Student: What is the target, and where does the binder sit?

Tutor: It is a bacterial very short patch repair endonuclease, an enzyme of DNA mismatch repair. The site spans its N-terminal segment and an aromatic-rich region further along the chain.

Student: Here is the target: MADIFSKEKRHEIMSRIRNKDTKIEIKVRNWLFHHGIRYRKNYEKVTGKPDIVITKYKIAIFVHGCFWHAHENCKLCRFPKTQVEFWKEKLERNKERDIRIIQDLTKDGWNVFVLWECQVENNFDETMNSLLENILKIKAEHEKT

And the starting 63-residue helical minibinder: MKKRTRDELFEDLKKIYGEEYSDMELFYITHILINENLSGYDMESEEMKELIKFIADYFRSKN

Predicted complex (target, then binder):
């Protein structure tokens, strides 16, 4: 009984693993599009290669997988207690890289937003409404000048 | 079949697969299996071995 999951079920799981980061990014991009936000995706000309860029307003949006970016206090990224020192070292390097990218972008005048996998999956409407409010505020401030 | 906690699953996988996969690979496998609600399955079945290998190969392709 516990060993009975079909070949089709296993293939579905494998497909989800391959497509997870893309699915989350597409969900965010589609929402923005349907709410009238013009953007460029996967824009390599900007430091850190943000997943979504609004060049006119210098807005950079990163969609971070909770595992890969070591999201603190996240149920999707809970480390086994028996390997804490190994995980702390790996996490510190990832955090330092992410922090440096955000600092560099901010120094260059970018408005940087990070959307976490858990937020997109578990609190999507709240996450996206908050993001939109910030985008519209930045847009309004830009248009004053 | 009782579902394993994240810690229990990691330790079981390390016992079974610790010579095949690194601790980082086993952590990622644990993460995926928990998220897919597979912590109650037989970790030594051929179907599970196939899935675990796929997850490990995917992890390696990202690193």
């Amino acid at each position: 009984m516990a060993d009975i999951f079909s070949k089709e079920k296993r293939h579905e799981i494998m497909s989800r693993i391959r497509n997870k980061d893309t699915k989350i990014e597409i969900k965010v991009r589609n929402w923005l599009f349907h709410h009238g936000i013009r953007y460029r995706k996967n824009y390599e000309k900007v430091t850190g290669k943000p997943d979504i860029v609004i060049t006119k307003y210098k807005i950079a949006i990163f969609v971070h997988g909770c595992f890969w970016h070591a999201h603190e206090n996240c149920k999707l990224c809970r480390f086994p207690k028996t390997q804490v020192e190994f995980w702390k070292e790996k996490l510190e390097r990832n955090k330092e890289r992410d922090i440096r990218i955000i600092q560099d972008l901010t120094k260059d005048g970018w408005n940087v937003f990070v959307l976490w996998e858990c937020q997109v999956e578990n609190n999507f409407d709240e996450t996206m409404n908050s993001l939109l409010e910030n985008i519209l505020k930045i847009k309004a401030e830009h248009e004053k000048t | 079949m009782k579902k394993r906690t994240r810690d229990e699953l990691f330790e079981d996988l390390k016992k079974i697969y610790g010579e095949e996969y690194s601790d980082m690979e086993l952590f990622y496998i644990t993460h995926i299996l928990i998220n897919e609600n597979l912590s109650g399955y037989d970790m030594e079945s051929e179907e599970m071995k196939e899935l675990i290998k796929f997850i490990a190969d995917y992890f390696r392709s990202k690193n």

Tutor: All structures and outcomes here are computed, so real binding may differ.

Student: The first round changes binder Asn35 to Asp, Glu47 to Asp and Phe59 to Trp. What happens?

Tutor: Predicted binding is much weaker, with no reliable pose. In the parent sequence, our running best, Glu47 touches target Phe5 and Arg10, and Phe59 meets Phe67 and Trp68. A larger ring might crowd those aromatics, but the changes cannot be separated.

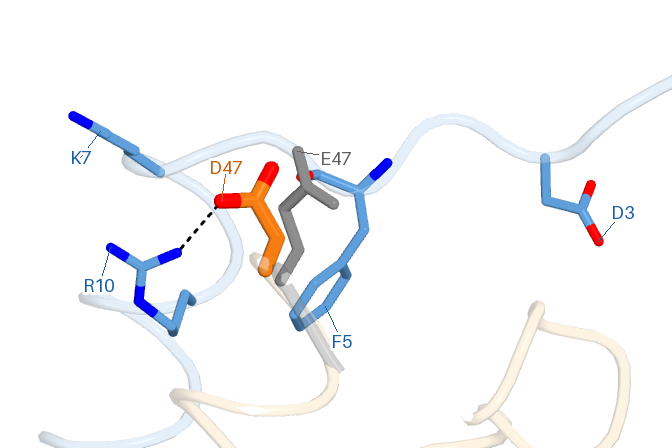
Glu47 to Asp near target Phe5 and Arg10, with the old side chain gray, the new orange and target residues blue. Only one of the repeated predictions is pictured each time, with dashes for its possible hydrogen bonds; the text follows the consensus of the predictions, so the two can differ.

Student: What about Ile32 to Val and Phe54 to Leu?

Tutor: The modelled interface improves, and both enter the parent sequence. Val32, in the second helix, still touches target Ile17. Leu54, in the third, keeps Met14 but gives up Ile17 and Arg18. Smaller hydrophobic residues may fit more comfortably, though the contacts show no obvious gain.

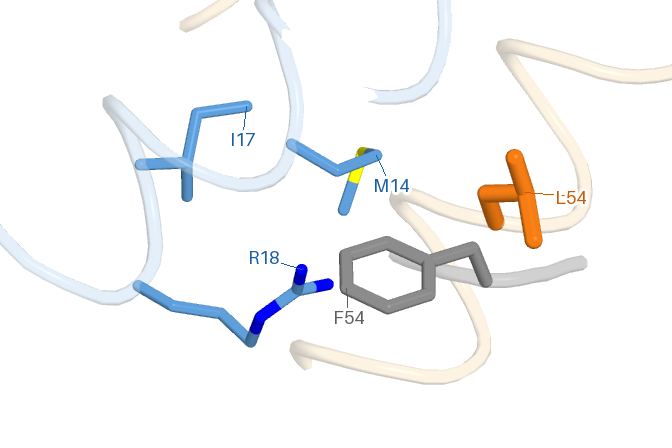
Phe54 to Leu beside target Met14, Ile17 and Arg18.

Student: And Lys14 to Ser, Leu51 to Trp and Phe59 to Leu?

Tutor: These are expected to reduce affinity sharply, leaving the pose uncertain. Binder Lys14 only grazes the target, but Phe59 touches its Trp68, and Leu51 nestles against its Arg10, Ile13 and Met14, where tryptophan may be too bulky.

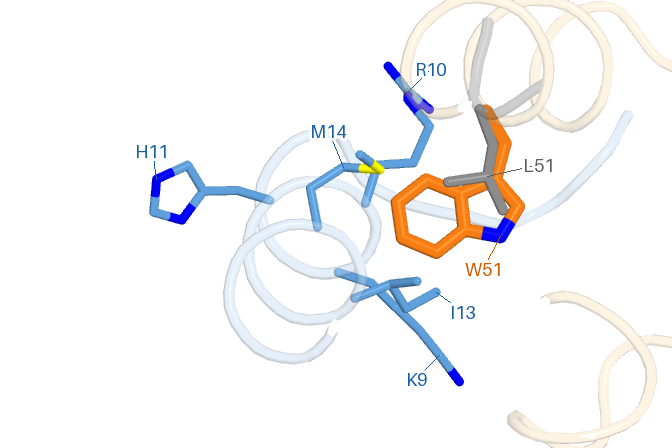
Leu51 to Trp, laid onto the parent's pose, near target Arg10, Ile13 and Met14.

Student: How do Phe27 to Lys, Glu36 to Asp and Asn63 to Asp fare?

Tutor: The variant is predicted to bind more weakly. Lys27 hydrogen-bonds to the backbone of target Gln83 but loses the ring's contacts with Phe67, Arg78 and Pro80. Asp36 keeps the salt bridge to Arg16 but misses Ile13, and Asp63 makes no lasting contact. Lost packing may be the cost.

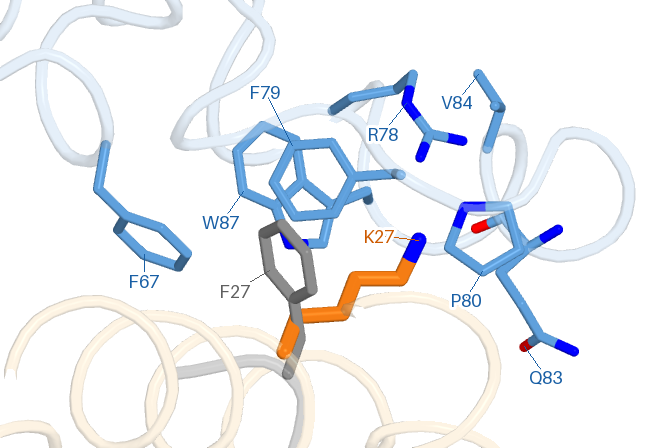
Phe27 to Lys among target Phe67, Phe79, Gln83 and Trp87.

Student: Asp23 to Glu, Glu36 to Pro and Tyr41 to Arg?

Tutor: The modelled interface deteriorates badly, and no dependable pose emerges. The original residues hydrogen-bond to target Gln83, pair with Arg16 and lean on Phe5, respectively. Proline removes that salt bridge and may distort the second helix.

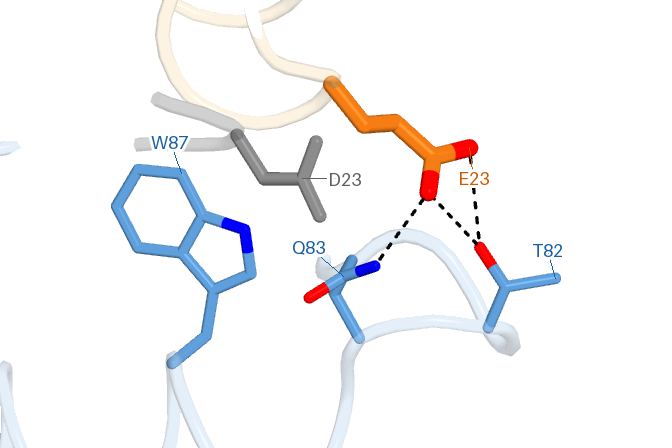
Asp23 to Glu near target Gln83 and Trp87.

Student: What does Glu47 to Asp do alone?

Tutor: Predicted binding is essentially unchanged, so Glu47 stays. In this parent it lies near the like charge of target Asp3, while the shorter aspartate touches Phe5 and forms a salt bridge with Arg10. Exposed salt bridges often add little.

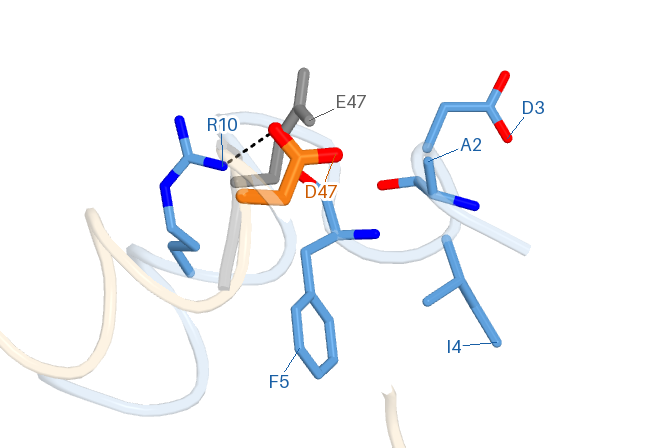
Glu47 to Asp near target Asp3, Phe5 and Arg10.

Student: And Leu54 to Ile?

Tutor: That is predicted to be harmful. Both touch target Met14, but binder His31 loses its hydrogen bond to the backbone of target Leu76. Branching nearer the backbone may shift how the binder sits.

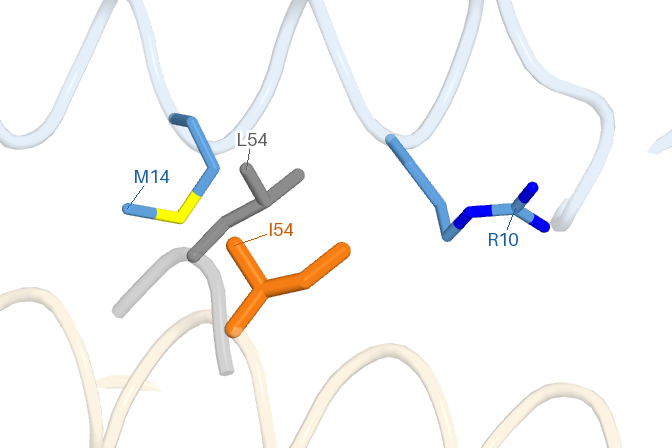
Leu54 to Ile beside target Arg10 and Met14.

Student: What of Glu50 to Asp, Tyr58 to Pro and Lys62 to Gln?

Tutor: Predicted binding is far weaker, without a trustworthy pose. In the parent, Glu50 contacts target Arg10, Tyr58 covers Ile17 and Arg18, and Lys62 lies against Trp68. Proline is my suspect, since it removes a ring and interrupts the third helix's hydrogen bonding.

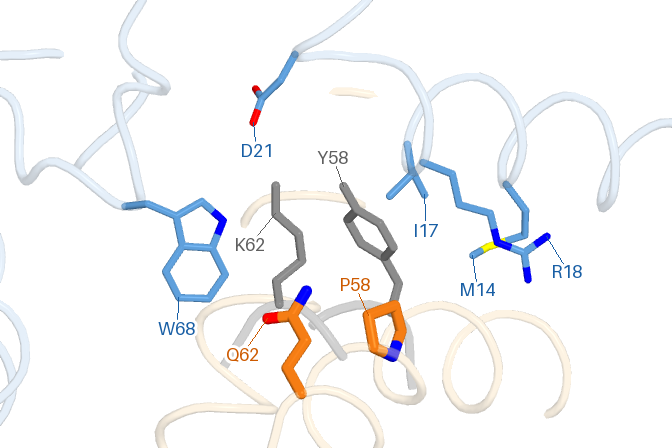
Tyr58 to Pro and Lys62 to Gln near target Ile17, Arg18 and Trp68.

Student: Leu51 to Gln with Ile55 to Phe?

Tutor: The pair is predicted to be harmless, but is not kept. Gln51 touches target Phe5 and Arg10, leaving Ile13 and Met14. Phe55 reaches both of those and Ile17, perhaps compensating one helical turn away.

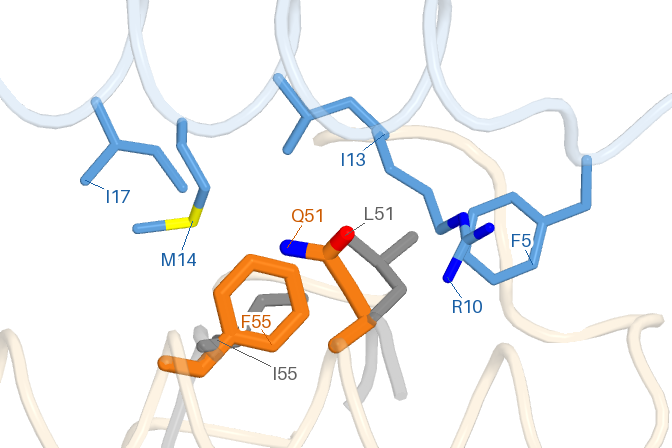
Leu51 to Gln and Ile55 to Phe along target Phe5, Ile13, Met14 and Ile17.

Student: Lys62 to Gln by itself?

Tutor: Expected affinity holds steady, and the parent stands. Glutamine only brushes target Trp68, so the lysine's closer contact seems dispensable. That points to the other changes in the Tyr58 round.

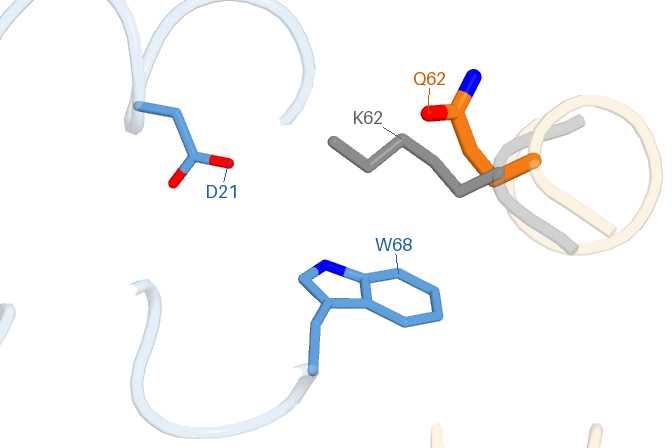
Lys62 to Gln near target Asp21 and Trp68.

Student: What about Glu47 to Asp with Leu51 to Asp?

Tutor: They are expected to reduce affinity greatly, and the binder finds no convincing position. Since Asp47 alone is neutral, Asp51 is implicated, probably because it puts a charge against greasy target Ile13 and Met14.

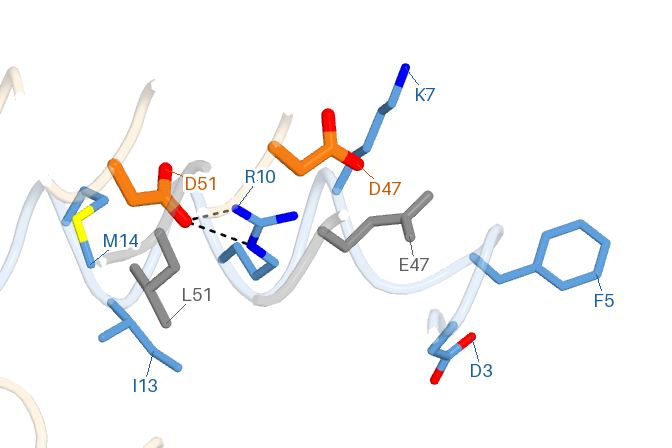
Glu47 to Asp and Leu51 to Asp near target Arg10, Ile13 and Met14.

Student: Tyr28 to Asn, Glu36 to His and Leu38 to Lys?

Tutor: This is predicted to be very harmful, with the pose unresolved. The changes remove Tyr28's ring from target Phe67 and Trp68, Glu36's charge from Arg16, and Leu38's hydrophobic contact with Phe5. Any of these could matter.

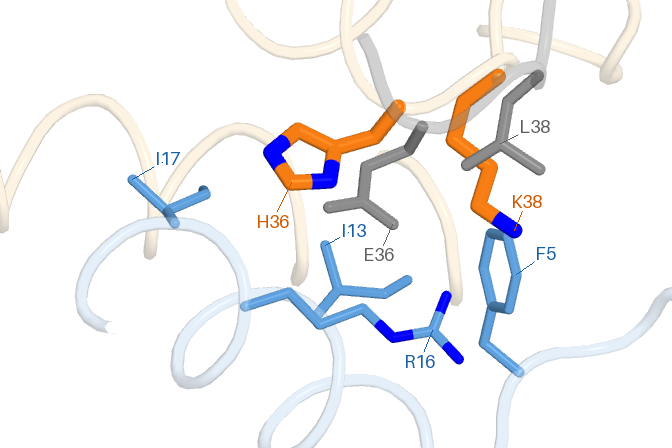
Glu36 to His and Leu38 to Lys near target Phe5, Ile13 and Arg16.

Student: Met24 to Leu and Asp42 to Asn?

Tutor: The modelled interface fares about equally, so neither is adopted. Leu24 keeps target Trp87 but loses Phe67. In the binder's loop, Asn42's backbone hydrogen-bonds to target Asp3, and Tyr41 bonds to Lys9. Gains and losses may cancel.

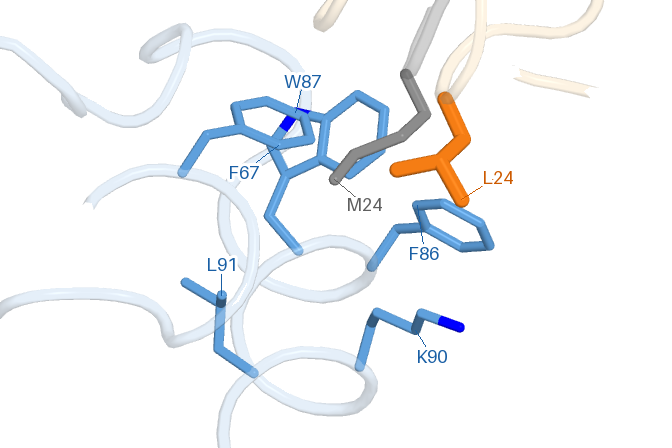
Met24 to Leu near target Phe67 and Trp87.

Student: And Arg6 to Phe?

Tutor: It is predicted to bind much more tightly and becomes the parent sequence. Arg6, in the first helix, sits near the like charge of target Arg78. Phenylalanine instead rests on Phe79, Pro80 and Gln83, while binder Asp7 gains a hydrogen bond to Gln83. Some neighboring contacts go, but trading repulsion for packing plausibly outweighs them.

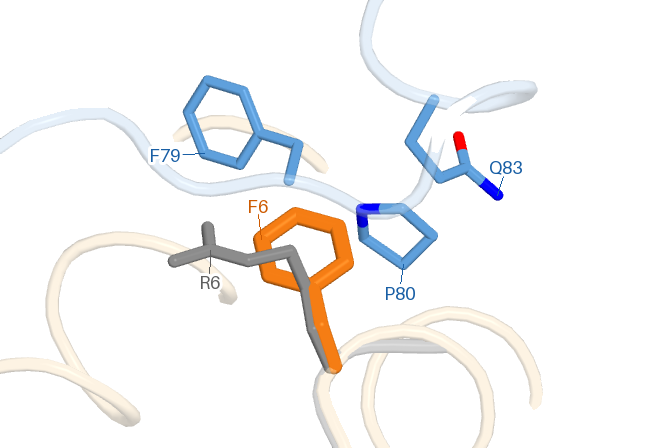
Arg6 to Phe beside target Phe79, Pro80 and Gln83, with the old binder laid onto the new pose.

Student: Glu47 to Gln, Leu54 to Ile and Phe59 to Arg?

Tutor: Predicted binding weakens drastically, and no pose is credible. Glu47 touches target Phe5, and Leu54 meets Arg10 and Met14. Ile54 is already unfavorable alone, and Arg59 may add to that by replacing a ring beside Trp68 with a charge.

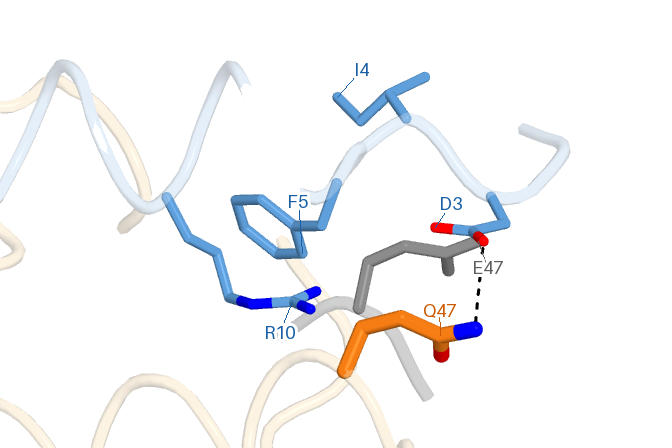
Glu47 to Gln near target Asp3, Phe5 and Arg10.

Student: Phe27 to Tyr with Leu51 to Glu?

Tutor: The modelled interface deteriorates severely. Tyr27 gains a hydrogen bond to the backbone of target Arg78, but binder Phe6 loses Phe79 and Gln83. Glu51 loses Ile13 and brings a charge against Met14. That resembles Asp51, though either change could contribute.

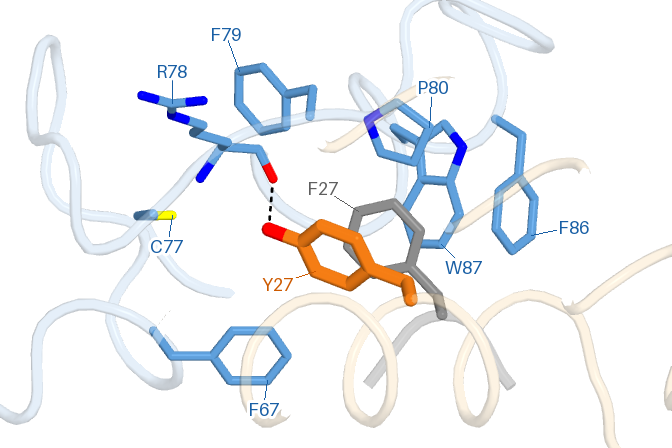
Phe27 to Tyr among target Phe67, Arg78, Phe79 and Trp87.

Student: Phe27 to Asn, His31 to Asn and Asn63 to Gln?

Tutor: Together they are expected to enhance affinity, and all are kept. Asn27 retains only target Trp87, dropping Phe67, Phe79, Gln83 and Phe86. Asn31 keeps Phe67, leaves Cys77 and Phe79, and hydrogen-bonds to Arg78's backbone, while Gln63 has no stable contact. Binder Phe6 gains target Arg78, and Asp7 switches its hydrogen bond to Lys81's backbone. Smaller residues may let this target loop settle, but no single change can be credited.

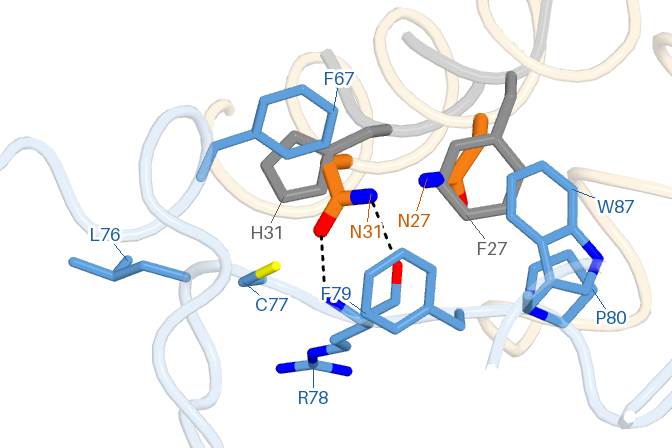
Phe27 to Asn and His31 to Asn near target Phe67, Arg78 and Trp87.

Student: Which design is best overall?

Tutor: That one, with a confidently modelled interface and far stronger predicted binding than the start. It carries Phe6, Asn27, Asn31, Val32, Leu54 and Gln63: MKKRTFDELFEDLKKIYGEEYSDMELNYITNVLINENLSGYDMESEEMKELIKLIADYFRSKQ

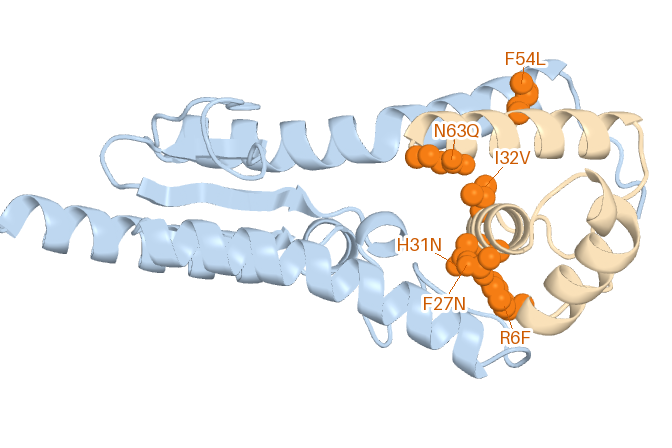
The final complex, with the target pale blue, the binder pale orange and side chains that differ from the start as orange spheres.

Student: So what does this target want?

Tutor: The predictions favor an aromatic at binder position 6 against the target's Arg78 to Pro80 loop, the clearest single gain. They favor medium hydrophobic residues, Val32, Leu51 and Leu54, along target Ile13, Met14 and Ile17. On evidence from grouped changes only, they also favor Asn27 and Asn31 by Trp87 and the loop backbone, Tyr28, Tyr58 and Phe59 around Trp68, and Glu36 facing Arg16. Positions 47 and 62 tolerate conservative polar swaps. The predictions argue against arginine at 6, isoleucine at 54, an acid at 51 and, less directly, proline in the contacting helices.